User: What surface does this minibinder cover on its target, a pyridoxamine 5'-phosphate oxidase N-terminal domain-containing protein?

Target: MQEVLKFLTDNPTFYIATSSADGPRVRPFGFVMEDNGKLYFTTSNQKDVFKQLQADPRFEISTTSADGGKWIRIRGKVVFDTRKEIAEKAFAAAEFFTPMYQSPDNPILEFFYIAEGEATFYSFTDAPKTVKF

Starting binder: LALFAASEGFSEEGRRLLREAIRLIRRIRRRMRELREDEAAREMRRWLRFGIFELQDVIEDGRESALDRVVTYFKVVEEKLRDILRRQRRERRR

A model of the two together, with the target as the first chain:
Amino acid sequence: MQEVLKFLTDNPTFYIATSSADGPRVRPFGFVMEDNGKLYFTTSNQKDVFKQLQADPRFEISTTSADGGKWIRIRGKVVFDTRKEIAEKAFAAAEFFTPMYQSPDNPILEFFYIAEGEATFYSFTDAPKTVKF
Amino acid sequence: LALFAASEGFSEEGRRLLREAIRLIRRIRRRMRELREDEAAREMRRWLRFGIFELQDVIEDGRESALDRVVTYFKVVEEKLRDILRRQRRERRR
Repeated sequence: MQEVLKFLTDNPTFYIATSSADGPRVRPFGFVMEDNGKLYFTTSNQKDVFKQLQADPRFEISTTSADGGKWIRIRGKVVFDTRKEIAEKAFAAAEFFTPMYQSPDNPILEFFYIAEGEATFYSFTDAPKTVKF
Repeated sequence: LALFAASEGFSEEGRRLLREAIRLIRRIRRRMRELREDEAAREMRRWLRFGIFELQDVIEDGRESALDRVVTYFKVVEEKLRDILRRQRRERRR
């Protein structure tokens, strides 16, 4: 799981694909943190991605190293986590939350973690490596 | 043009705020070229990315009521960038 966190942190424009009534949707994310062995991400309950993940929690994430020689695919199911302590940890980990959302109590702010996670690491040179989390 | 297409369906105020956000982003990117490549530069890139991805969602979803928050965010990014650049210039004495 630390390998997944490191890859996303090193390649911080990572795309998340979701299901919708009109077919697949995709957009970039840039925030990830670890807490108690789980990978947490953020969204807002005003966004289409939130509504899509509420309707169908399945997803896939992909990103690629800067030189293109390594890439990752992550799949699993999203679980939203409403505990204030998660938002407080996010605000402490990344100062940019404050000017965007003002407070961990902001009612539009949402956090989620990956359940049933499976990440596959690819490169030009090594066999694929799969980790579960 | 692409900007007008991106703001299609926004009010006049929404279009004004969108233009302001884009101007702020361009100014921030220009000033970021002056940064020494270090941890502060990496952090400024994180701040800019966070705001840009939010603005992208606002445009795609047509949520112009969120534009004021996004503009305010980029003003704070620009303030932080100015402070970092002032510190780095003081460190370059030679």

Model: It covers a largely hydrophobic patch formed by the target's helical Phe96, Phe97, Pro99, Met100 and Tyr101, extending across Pro28, Phe29 and Gly30 to Pro12 and Thr13. The target's Gln46, Lys47, Asp48 and Glu95 provide polar edges. The binder uses its third and fourth helices and the loop between them. All structures and outcomes here are computed, with no binding measurements behind them.

User: Would you keep the R46E mutant or drop it?

Model: Either way; predicted binding hardly shifts, so the start remains the incumbent. In the binder's third helix, glutamate rests against the target's Phe96 as arginine does, suggesting that this contact needs no positive charge.

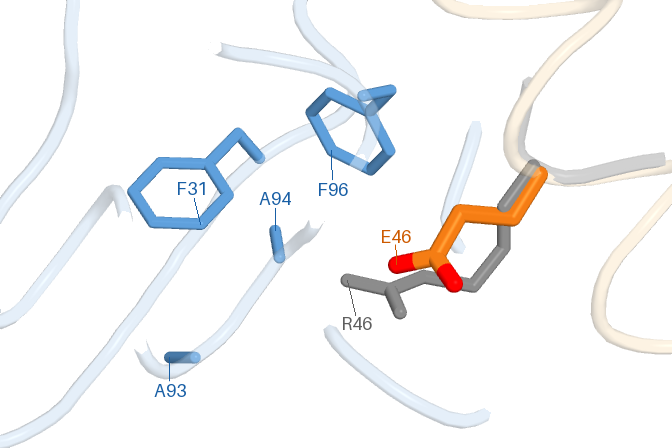
R46E near the target's Phe31 and Phe96, with the old side chain gray, the new one orange and target residues blue. Only one of the repeated predictions is pictured each time, with dashes for its possible hydrogen bonds; the text goes by what most predictions agree on, which may be fewer bonds.

User: Is F53W likely to make the binder stickier?

Model: No, likely less sticky. Phe53, in the third helix, lies across the target's Thr13, Pro28, Phe29 and Gly30. Tryptophan trades Thr13 for Thr42 and hydrogen-bonds to the Pro28 backbone, but the binder's Asp61 and Arg63 lose their backbone hydrogen bonds to the target. The larger ring may displace the binder.

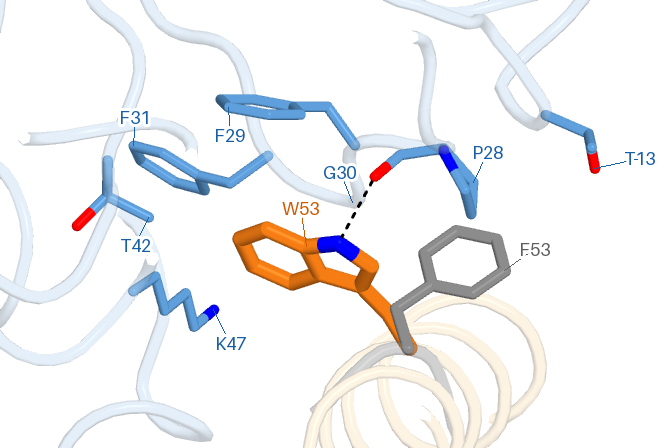
F53W beside the target's Pro28, Phe29, Gly30 and Thr42.

User: Should R49Y/D61M bind worse than the incumbent?

Model: Yes, it is predicted to. In the third helix, position 49 shifts from the target's Pro12 to Thr13. Asp61 hydrogen-bonds to the backbone of the target's Asp48, whereas methionine only grazes that residue. Losing this bond is a plausible cost, though either mutation could be responsible.

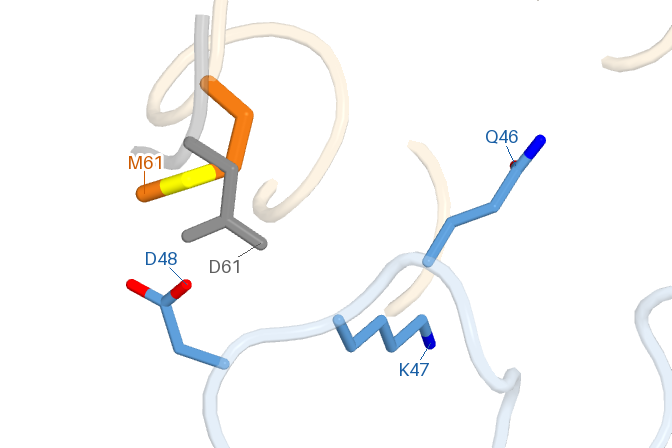
D61M near the target's Gln46, Lys47 and Asp48.

User: Characterise the outcome of F53R.

Model: Impaired binding, by prediction. Arginine retains the target's Pro28 and Phe29 but gives up Thr13 and Gly30, and the binder's Asp61 loses hold of the target's Asp48. Taken with the tryptophan result, this suggests a surface that suits phenylalanine's size and flat, nonpolar shape.

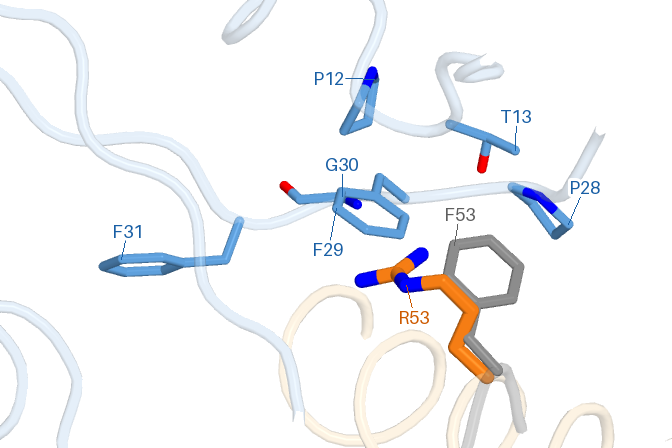
F53R beside the target's Thr13, Pro28, Phe29 and Gly30.

User: Keep or drop W47F/E54A?

Model: Drop it; predicted binding suffers greatly. Both sit in the third helix. Phenylalanine preserves tryptophan's contacts with the target's Glu95, Phe96 and Pro99, using a smaller ring. Alanine still touches the target's Met100 but cannot form Glu54's salt bridge to Lys47, and the binder's Asp61 bond also disappears. The lost charge pair may matter, but it isn't tested alone.

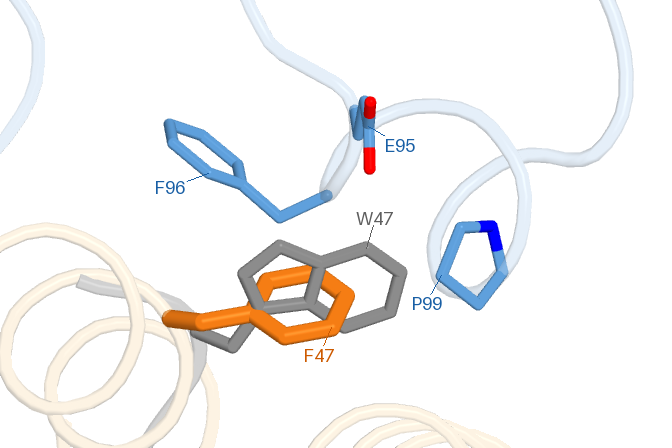
W47F against the target's Glu95, Phe96 and Pro99.

User: Is R63Q/R69Y likely to be stickier?

Model: No, likely less so. In the loop, glutamine retains Arg63's hydrogen bond to the target's Gln46 backbone. In the fourth helix, tyrosine meets the target's Met100 as Arg69 does. These contacts don't explain the decline.

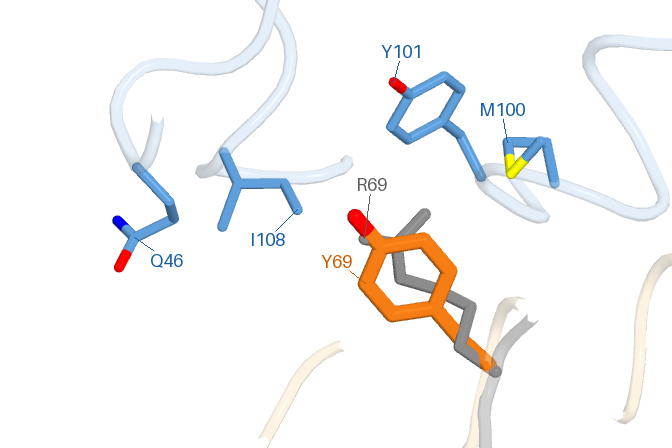
R69Y near the target's Gln46, Met100 and Tyr101.

User: Should F50Y/Y73R bind worse than the incumbent?

Model: Yes, far worse in the prediction, which finds no reliable bound arrangement. In the incumbent, the third helix's Phe50 nestles among the target's Phe96, Phe97, Met100 and Tyr101, while the fourth helix's Tyr73 covers Phe96, Pro99 and Met100. Burying a hydroxyl or a charge there could be costly, but the new contacts are unknown.

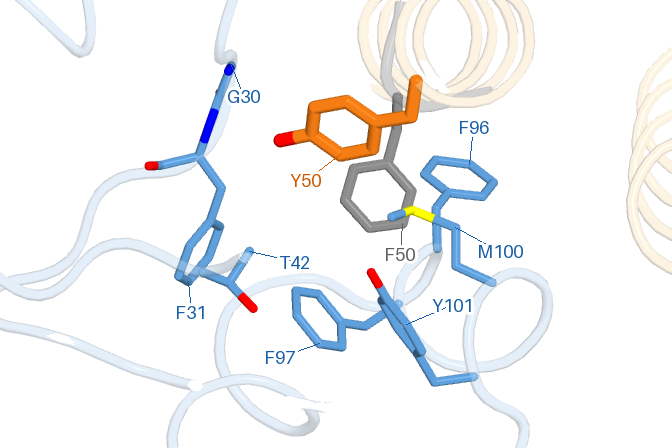
F50Y with the target's Phe96, Phe97, Met100 and Tyr101.

User: How would you characterise R49E/F50L?

Model: Predicted binding is severely impaired. Glu49 leaves the target's Pro12 and hydrogen-bonds to Thr13. Leu50 reaches the target's Gly30 and Phe96 but misses Phe97, Met100 and Tyr101, and the binder's Asp61 bond is lost. Leucine may fit poorly, though the charge reversal beside it could also contribute.

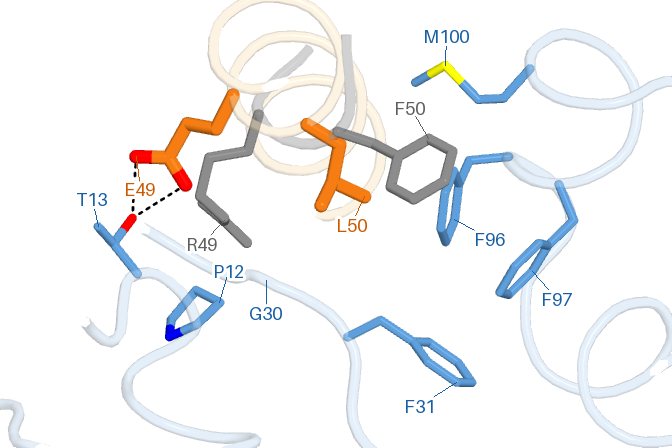
R49E/F50L near the target's Pro12, Thr13, Gly30 and Phe96.

User: Would you keep E54D/R69N?

Model: Drop it; computed binding suffers. Asp54 retains the salt bridge to the target's Lys47 and the contact with Met100. Asn69 replaces arginine's packing against Met100 with hydrogen bonds to its backbone and to the target's Gln102. Both side chains are shorter, but the contacts offer no clear cause.

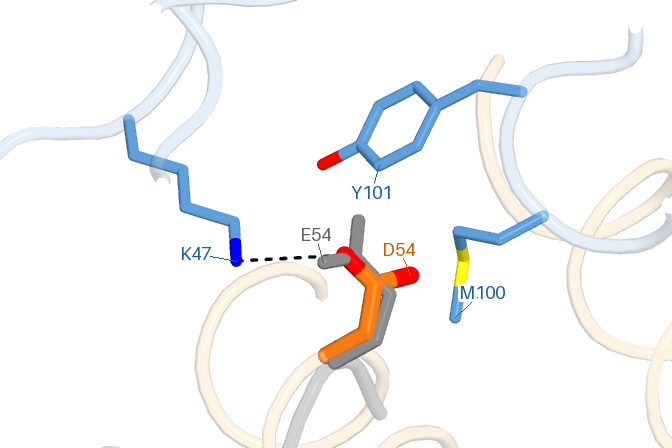
E54D beside the target's Lys47, Met100 and Tyr101.

User: Is Q56E/V76A likely to make the binder stickier?

Model: Yes, likely stickier, and it becomes the incumbent. Position 56, in the third helix, only brushes the target's Pro28 before and after. In the fourth helix, alanine meets the target's Pro99 as valine does, while the binder's Arg69 eases away from Met100. A smaller side chain might seat the helix better, or the added negative charge might help; the contacts don't settle it.

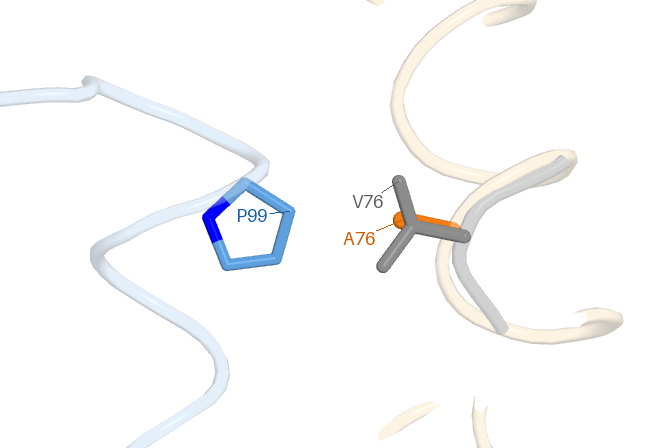
V76A against the target's Pro99.

User: Should D61Y/R63H bind worse than this incumbent?

Model: Yes, worse by prediction. Tyr61 and His63 still touch the target's Asp48 and Gln46 respectively, but both backbone hydrogen bonds vanish, as does position 63's contact with the target's Lys47. Mere contact may not replace those interactions.

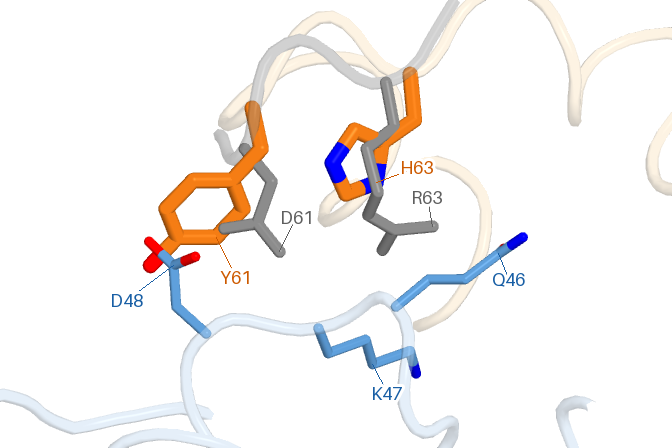
D61Y/R63H beside the target's Gln46, Lys47 and Asp48.

User: Characterise the outcome of R69V/Y73L.

Model: Greatly impaired binding is expected. Val69 touches the target's Met100, which arginine only skims here, and Leu73 keeps tyrosine's partners. However, the binder's Phe50 loses the target's Phe97 and Tyr101, and Arg63 loses its backbone bond. The smaller side chains may let the interface slip.

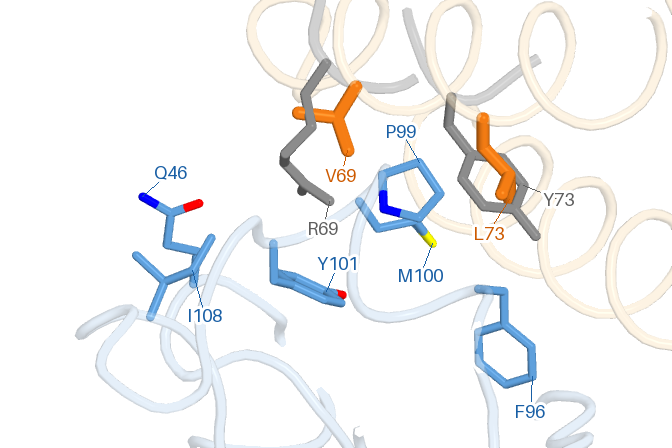
R69V/Y73L near the target's Phe96, Pro99 and Met100.

User: Keep or drop R63L?

Model: Keep it; predicted binding improves, making this the incumbent. Leucine gives up the hydrogen bond to the target's Gln46 but still lies against Gln46 and Lys47, and the binder's Arg69 returns to the target's Met100. So that bond appears dispensable. Leucine may suit the carbon stretches of those side chains while removing a positive charge near Lys47.

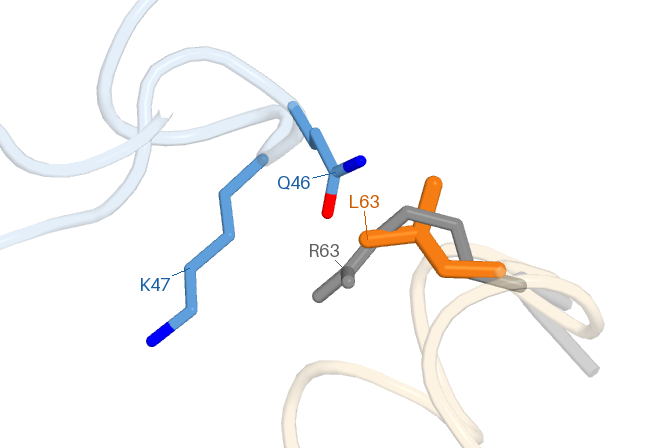
R63L against the target's Gln46 and Lys47.

User: Is R49M likely to be stickier?

Model: No, likely unchanged, so the incumbent stays. Arginine touches the target's Pro12, whereas methionine finds no lasting partner. That edge contact apparently contributes little.

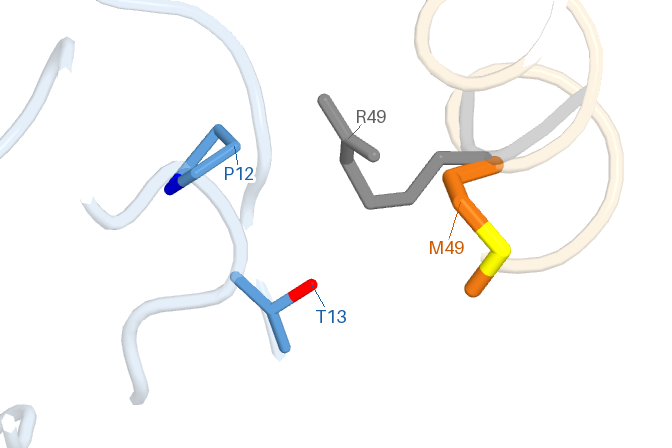
R49M near the target's Pro12 and Thr13.

User: Should F50M bind worse than the incumbent?

Model: No, it should bind about the same, and it isn't carried forward. Methionine keeps the target's Phe96 and adds Gly30 but loses Phe97, Met100 and Tyr101, while fourth-helix contacts thin out too. Its flexibility may compensate. Leucine has the same partners in R49E/F50L, so those missing contacts alone probably don't explain that mutant's decline.

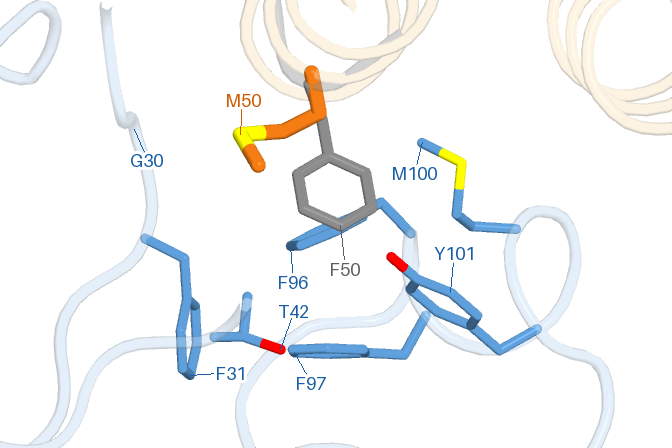
F50M among the target's Gly30, Phe96, Phe97 and Met100.

User: How would you characterise D57L/Y73Q?

Model: Predicted binding is badly impaired. In the third helix, leucine touches the target's Arg27 and Lys47 but forfeits Asp57's salt bridge to Lys47. Gln73 hydrogen-bonds to the target's Met100 backbone but leaves Phe96, and the binder's Lys80 loses its salt bridge to the target's Glu95. Lost charge pairing and lost aromatic cover are both plausible causes.

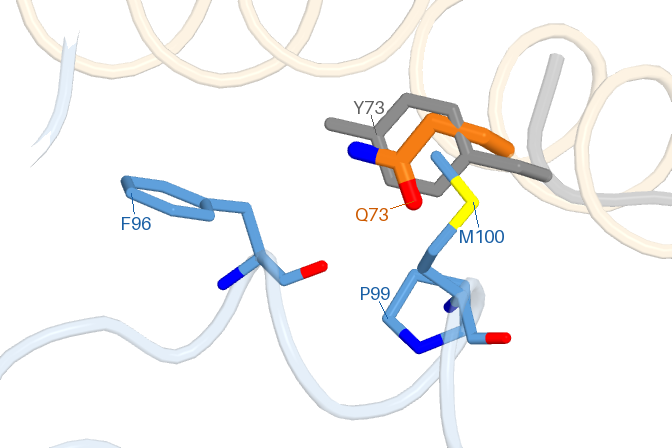
Y73Q beside the target's Phe96, Pro99 and Met100.

User: Would you keep D61K or drop it?

Model: Drop it; predicted binding suffers greatly. Lysine turns a like-charge pairing with the target's Asp48 into a salt bridge, but loses the backbone hydrogen bond and approaches the target's positive Lys51. The binder's Leu63 also leaves the target's Lys47. Aspartate's hydrogen bond, also absent with methionine and tyrosine, seems worth more than the new charge pair.

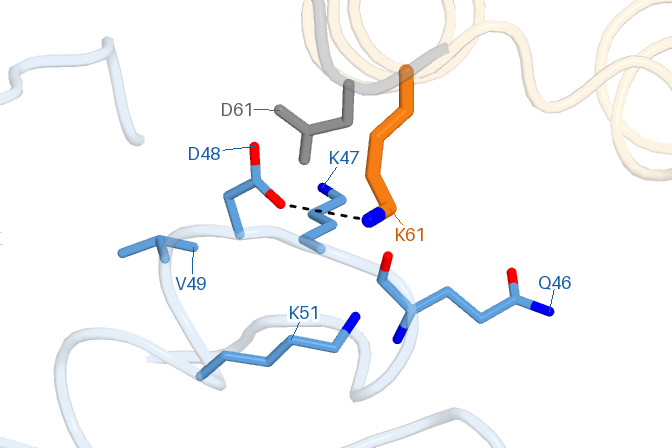
D61K near the target's Lys47, Asp48 and Lys51.

User: Which design is best overall, and what does this target want?

Model: The best is Q56E/R63L/V76A, with a confidently modelled interface and better predicted binding than the start.

Final binder: LALFAASEGFSEEGRRLLREAIRLIRRIRRRMRELREDEAAREMRRWLRFGIFELEDVIEDGLESALDRVVTYFKAVEEKLRDILRRQRRERRR

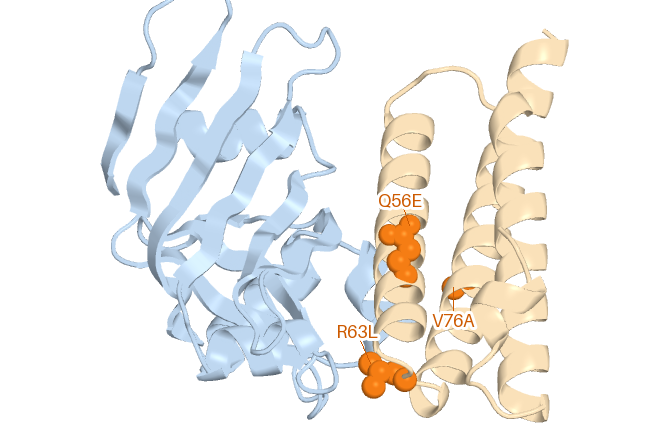
The final complex, with the target pale blue, the binder pale orange and side chains that differ from the start as orange spheres.

The predictions favor hydrophobic cover over the target's Phe96 to Tyr101 patch: Trp47, Tyr73, and phenylalanine or methionine at binder position 50. They favor the binder's Phe53 over the target's Pro28 to Gly30, acidic Glu54 and Asp57 facing the target's Lys47, and Asp61 bonded to the target's Asp48 backbone. Support for binder positions 47, 54, 57 and 73 comes only from paired mutations.

Leucine is favored at binder position 63, and Glu56 with Ala76 as a pair, while positions 46 and 49 show some tolerance. The predictions argue against tryptophan or arginine at 53 and lysine at 61, and, less directly, against replacing Tyr73 or removing the salt bridges to the target's Lys47.